Mutating a minibinder against an Actinomyces Rv3235 family protein

The target is an Rv3235 family protein from Actinomyces, possibly a single domain of it.

Target sequence: MSAESPLLPRKPEITNLCQWSIGLARGIMEVLLHIRPYQQLQRWLIPPLYKRLVTIVERDRRAFRREACHPVQWHISQTSQTVVESCVIVAQGEGRHVVSMRLQTFKNRWIVTALDVL

Starting binder: NVFRFYLFVSEEFEARRVLNLIFHVFIEYDFDEEEIAEFRRRILKMLRRFSKSFIKILRELAEKTEFPKDPKTRRKFGSAIDEFEREVEEERQ

Predicted complex (target, then binder):
Amino acid sequence: MSAESPLLPRKPEITNLCQWSIGLARGIMEVLLHIRPYQQLQRWLIPPLYKRLVTIVERDRRAFRREACHPVQWHISQTSQTVVESCVIVAQGEGRHVVSMRLQTFKNRWIVTALDVL
Amino acid sequence: NVFRFYLFVSEEFEARRVLNLIFHVFIEYDFDEEEIAEFRRRILKMLRRFSKSFIKILRELAEKTEFPKDPKTRRKFGSAIDEFEREVEEERQ
């Protein structure tokens, strides 16, 4: 039905925005690890980022991991009324990954406009 | 099992985020030596996908905003950026 998980609130306050950004980082890792379908992220990434994410996921079959992903550390900063930057460390098994995002508002929605994953 | 891919939009919007990413990975967070080595490789690969002026943009932003605020930490951070710049230039030759 809807992809309205706890990760994607309609109109977050700053506290809810922190929680949403952390959940989105987890969701991005889950997509990259073939745990979560990438279509669930489509409306939250600008189209060029979404297309690149899909290409990477479809090309990298060896990235599949079954261990649960969980955020363990983060730094989230709203640098203006329309821009949030976040850096979230996501653990999976014995490994850790870093998800760096910039989110910007477009028509009352927060959309990822920059993304790096380590 | 190593993710080595980058998603980005534009260099000007990337500069603040990338500067913070490097700071958090190498200064703020307590990663072990193996993790630091791997993250350094991934960041170097990321930086090579930007134009040749991007690292200068990072340095100028850090200086202009006096980031990070602590002078000792700022010197350490600046040295890390200098090292990335040298390695990127070596790869282009």

All structures and effects on binding described here are computational predictions, not measurements.

The first step mutates the binder from F to K at position 5, L to T at position 7 and V to L at position 25. Predicted affinity falls sharply. F5 and L7 have no stable target contact beforehand, and V25 only grazes target V98 and L118. The variant cannot be placed reliably, so the cause is unclear, and the starting design remains the incumbent.

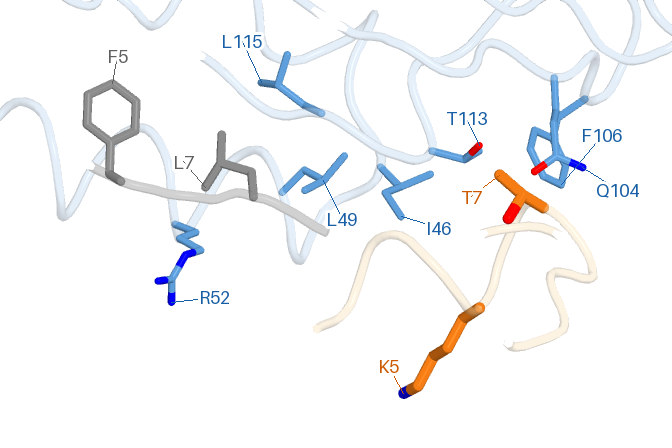
L to T at position 7 and F to K at position 5, overlaid on the earlier pose near target I46, L49 and L115, with old side chains gray, new ones orange and target residues blue. Here and below, any dashes link polar atoms that lie close in one sampled model; only those that persist from model to model count as bonds in the text.

Step 2 makes F to M at position 5, R to Y at position 17 and E to H at position 35. The computed outcome is strongly negative for binding, again with no reliable pose. Binder R17 and E35 normally form salt bridges with target D116 and R96, so removing their charges is a plausible cause.

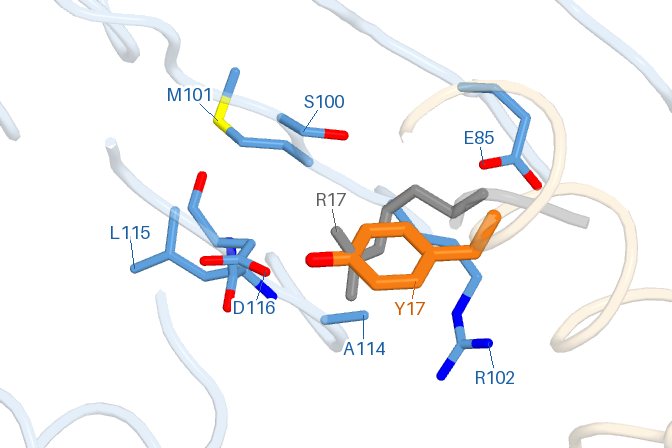
R to Y at position 17, with target S100, R102 and D116.

Step 3 combines F to K at position 5, Y to Q at position 6 and L to Y at position 21. The set is predicted to be very unfavorable. Of these binder residues, only L21 contacts the target, at S100 and L118. Tyrosine may be too bulky there, but no dependable pose is available to show it.

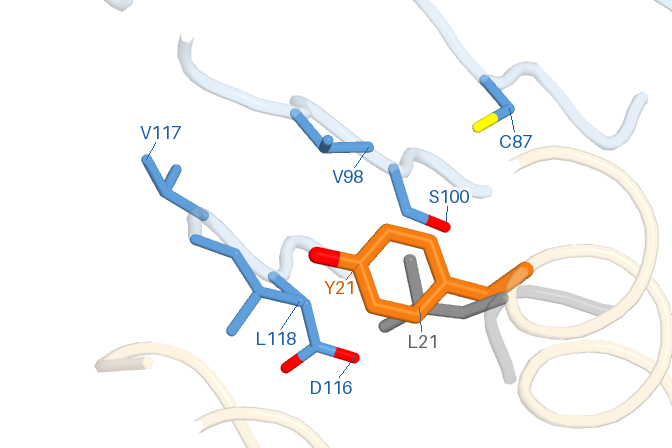
L to Y at position 21, with target V98, S100 and L118.

Step 4 makes F to L at position 3, E to D at position 28 and E to Y at position 35. Binding is likely to be far poorer. In the incumbent, F3 rests on target L32 and E28 brushes target H75. The variant's placement is uncertain, though like step 2 it gives up the charge that pairs with target R96.

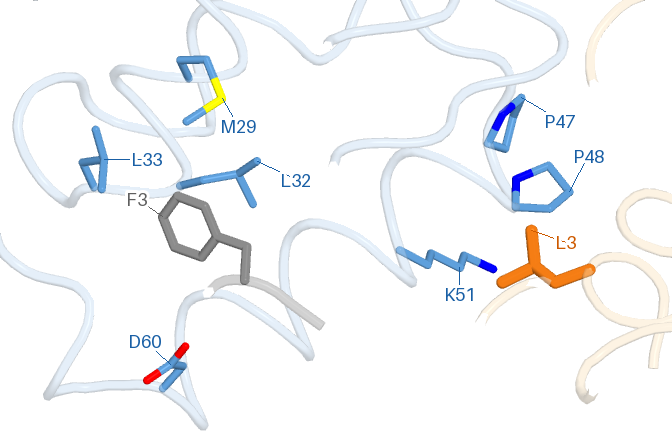
F to L at position 3, overlaid on the earlier pose near target L32, L33 and P48.

Step 5 introduces L to N at position 7 and V to Y at position 25, and predicted affinity drops steeply. Neither original residue contributes much contact, and no convincing pose emerges to explain the loss. The starting design stays.

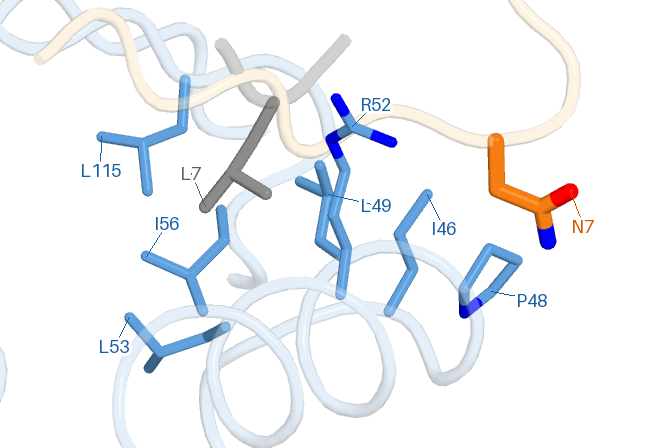
L to N at position 7, overlaid on the earlier pose near target L49, R52 and L115.

Step 6 changes Y to L at position 6. The computed effect on binding is positive. Neither side chain at this loop position holds a target contact, but the pose shifts and binder R49 gains a salt bridge with target D116. The benefit appears indirect, and this variant becomes the incumbent.

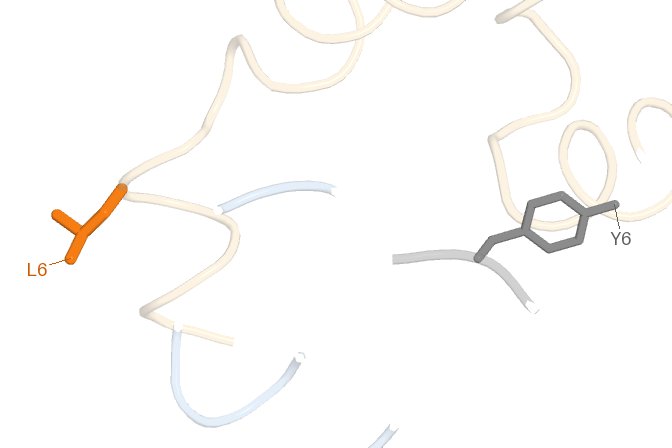
Y to L at position 6, with the old binder overlaid on the new pose and no target residue close enough to draw.

Step 7 pairs L to T at position 7 with Y to F at position 29. The pair is predicted to be favorable. Binder Y29 lies against target Q73 and I89, whereas F29 also reaches W74, H75 and C87. Dropping the hydroxyl may let the ring settle further onto these strands. T7 makes no lasting contact, although its share cannot be separated. As the pose adjusts, binder R42 gains a hydrogen bond to the backbone of target R96. Both mutations are kept.

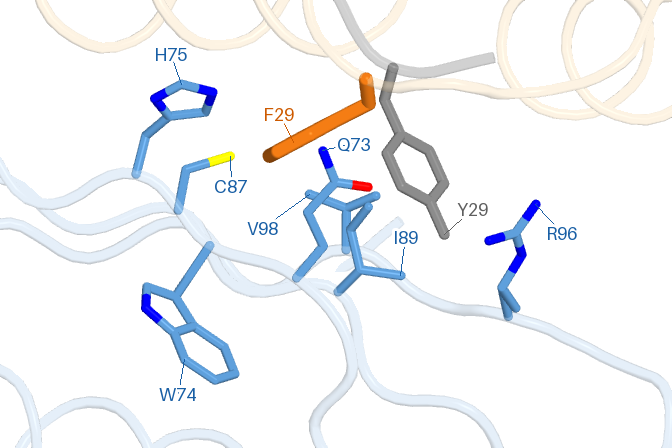
Y to F at position 29, with target Q73, W74, H75, C87 and I89.

Step 8 makes R to S at position 17, D to E at position 30 and R to F at position 49. Binding is expected to be much poorer. Binder R17 hydrogen bonds to target S100, and both arginines pair with target D116. S17 scarcely reaches the surface and F49 has no stable contact, while position 30 stays peripheral. Leaving D116 without these partners probably contributes, and the incumbent stands.

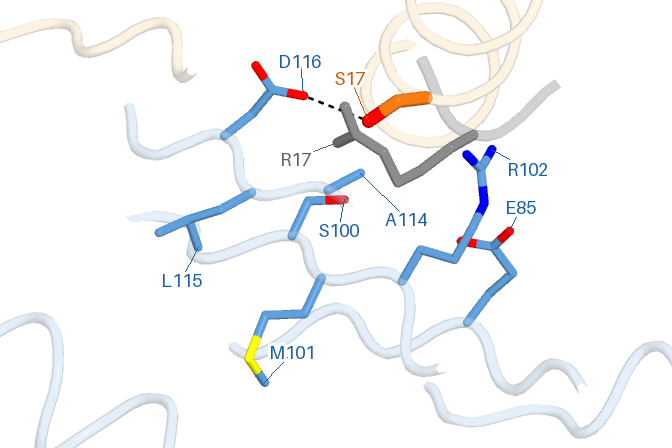
R to S at position 17, with target E85, S100, R102 and D116.

Step 9 introduces F to W at position 13, L to M at position 21 and M to A at position 46. Modelled affinity falls a long way. Binder W13 leans on target R102, and M21 adds target V98 and D116 to the leucine's contacts. A46, however, loses the methionine's hold on target D116 and L118. That gap may outweigh the added packing, though no mutation is isolated. None is kept.

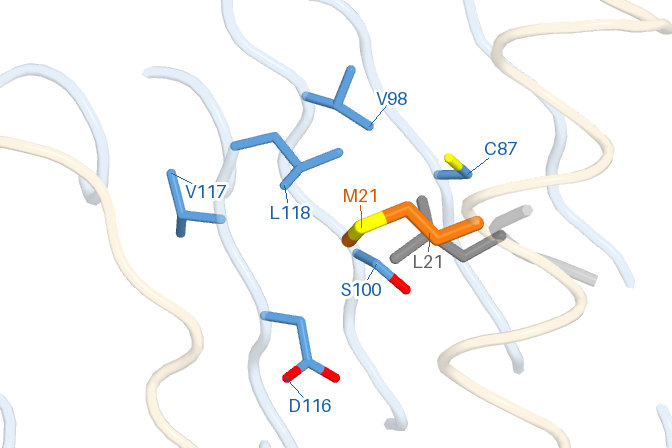
L to M at position 21, with target V98, S100, D116 and L118.

Step 10 changes F to G at position 31. The computed outcome is negative for binding. The binder's ring covers target I89, R96 and V98, and glycine replaces none of this. The pose shifts, and binder F29 loses target Q73, W74 and C87. F31 therefore seems both to bury surface and to steady its loop, and it is retained.

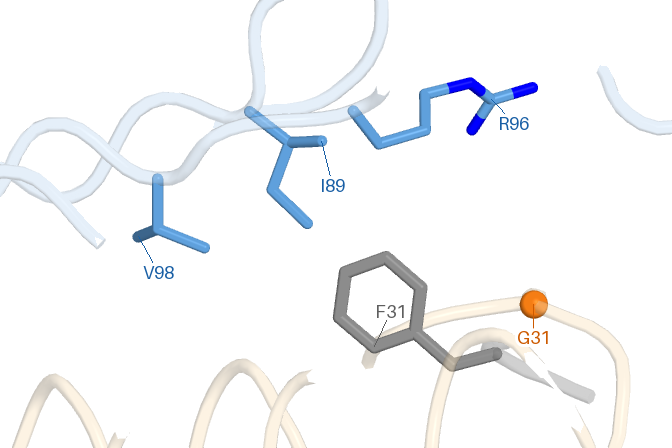
F to G at position 31, with target I89, R96 and V98.

Step 11 changes L to I at position 21, which is predicted to be unfavorable. Isoleucine keeps the contact with target S100 but loses target L118, as does binder I43. The two side chains are equal in size, so branching nearer the backbone probably fits this spot less well. Leucine stays.

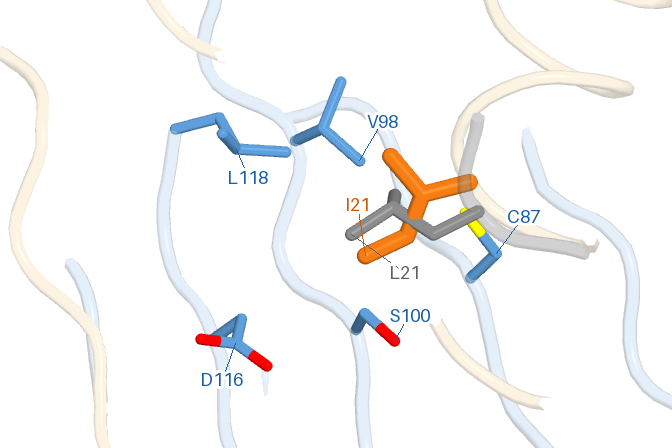
L to I at position 21, with target S100 and L118.

Step 12 makes N to M at position 1, F to E at position 13 and V to L at position 25. Binding is likely to be better. Binder M1 finds target L32, and the longer L25 reaches target V98, although E13 sits near the like charge of target E85. The pose shifts, and binder F3 now nestles against target L49, R52 and L53. The new hydrophobic packing plausibly outweighs the repulsion, and all three mutations enter the incumbent. Both T7 and L25 from step 1 are now in place, so that result did not rule out its individual mutations.

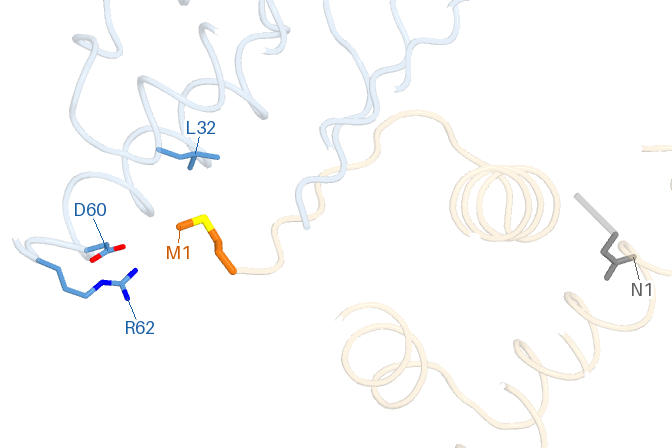
N to M at position 1, with the old binder overlaid on the new pose near target L32, D60 and R62.

Step 13 introduces F to T at position 3 and R to H at position 42. Predicted affinity falls sharply. Binder F3 sits among target L49, R52, L53, I56 and L115, and its backbone hydrogen bonds with target V117. T3 keeps none of this, and binder M1 and R4 lose their contacts too, suggesting that the ring anchors the N-terminal strand. H42 still touches target L118 but lacks the arginine's hydrogen bonds to the backbone of target R96 and L118. Either loss could matter, and the incumbent stands.

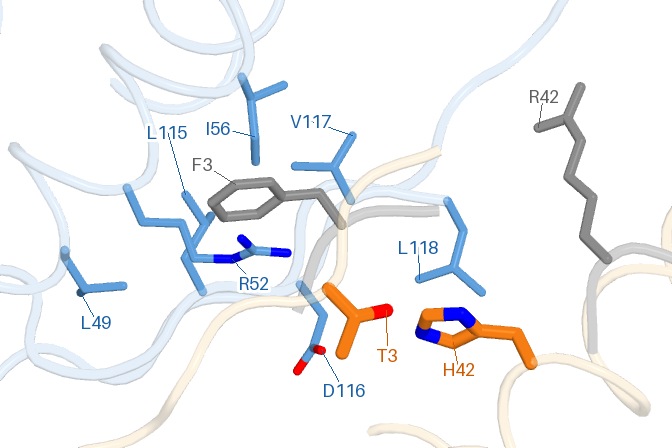
F to T at position 3 and R to H at position 42, with target L49, I56, V117 and L118.

Step 14 makes F to Y at position 5, E to Y at position 13 and N to F at position 20. The computed result is positive for binding. Binder Y5 no longer touches target R52 but preserves the packing on target P48 and L49 and the backbone hydrogen bond with L115. Y13 replaces the repulsion from target E85 with a hydrogen bond and lies against target R102, the likeliest source of the gain. Position 20 has no persistent contact before or after, and binder T7 loses hydrogen bonds to target R102 and T113. All three mutations are carried forward.

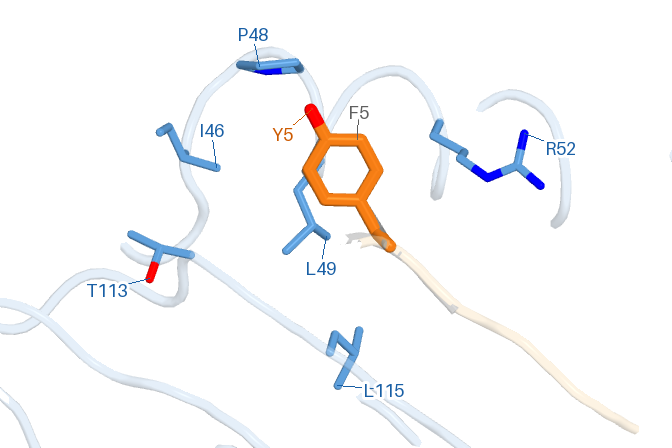
F to Y at position 5, with target P48, L49, R52 and L115.

Step 15 pairs R to K at position 4 with D to N at position 32. The pair is predicted to be about neutral. Lysine packs less against target D116 but keeps the salt bridge, suggesting that charge is what matters here. Binder position 32 stays clear of the target. The incumbent is unchanged.

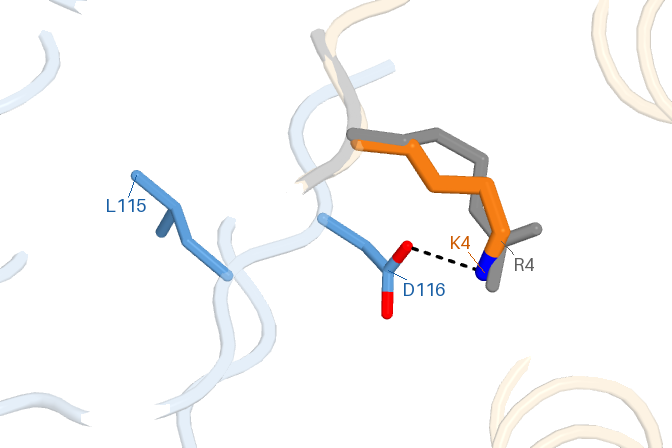
R to K at position 4, with target L115 and D116.

Step 16 changes Y to R at position 5. Binding is likely to be poorer. Arginine gives up the packing on target P48 and L49 and the backbone hydrogen bond with L115, and only skims target R52, L115 and D116. A flexible, charged side chain seems a poor substitute for a ring on this nonpolar patch, so tyrosine stays.

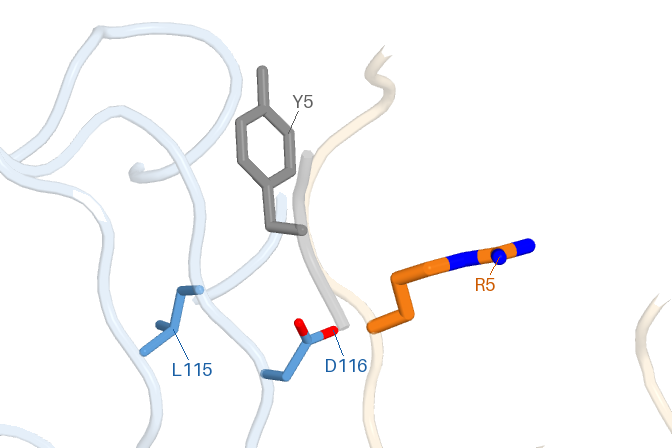
Y to R at position 5, with the old binder overlaid on the new pose near target L115 and D116.

The best design is the incumbent from step 14, which has a confidently modelled interface and is predicted to bind far better than the start. It carries the new residues M1, Y5, L6, T7, Y13, F20, L25 and F29.

Final binder: MVFRYLTFVSEEYEARRVLFLIFHLFIEFDFDEEEIAEFRRRILKMLRRFSKSFIKILRELAEKTEFPKDPKTRRKFGSAIDEFEREVEEERQ

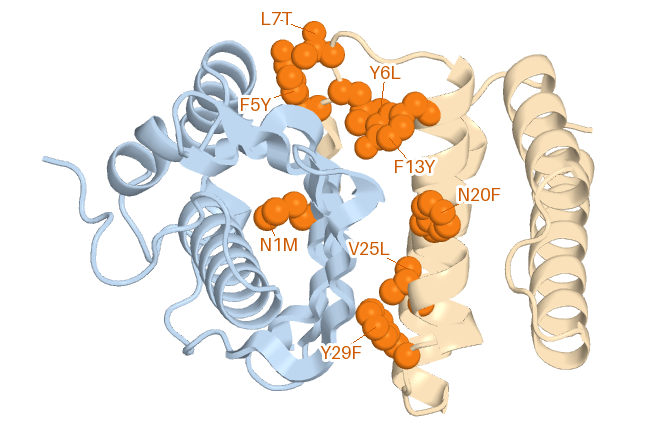
The whole final complex, with the target pale blue, the binder pale orange and side chains that differ from the start as orange spheres.

The predictions favor a binder whose N-terminal strand pairs with the backbone of target L115 and V117, with aromatic rings at positions 3 and 5 against the target helix around L49. Along the target's strands, they favor leucine at binder position 21, phenylalanine at 29 and 31, and, less certainly, leucine at 25 and methionine at 46, together covering target C87, I89, V98 and L118.

Among polar contacts, they favor positive charge at binder positions 4 and 17 for target D116, tyrosine at 13 for target E85, glutamate at 35 for target R96, and arginine at 42 for the target backbone, although these preferences come from combined mutations. The clearest things to avoid are arginine at position 5, isoleucine at 21 and glycine at 31, each of which lowers predicted binding on its own.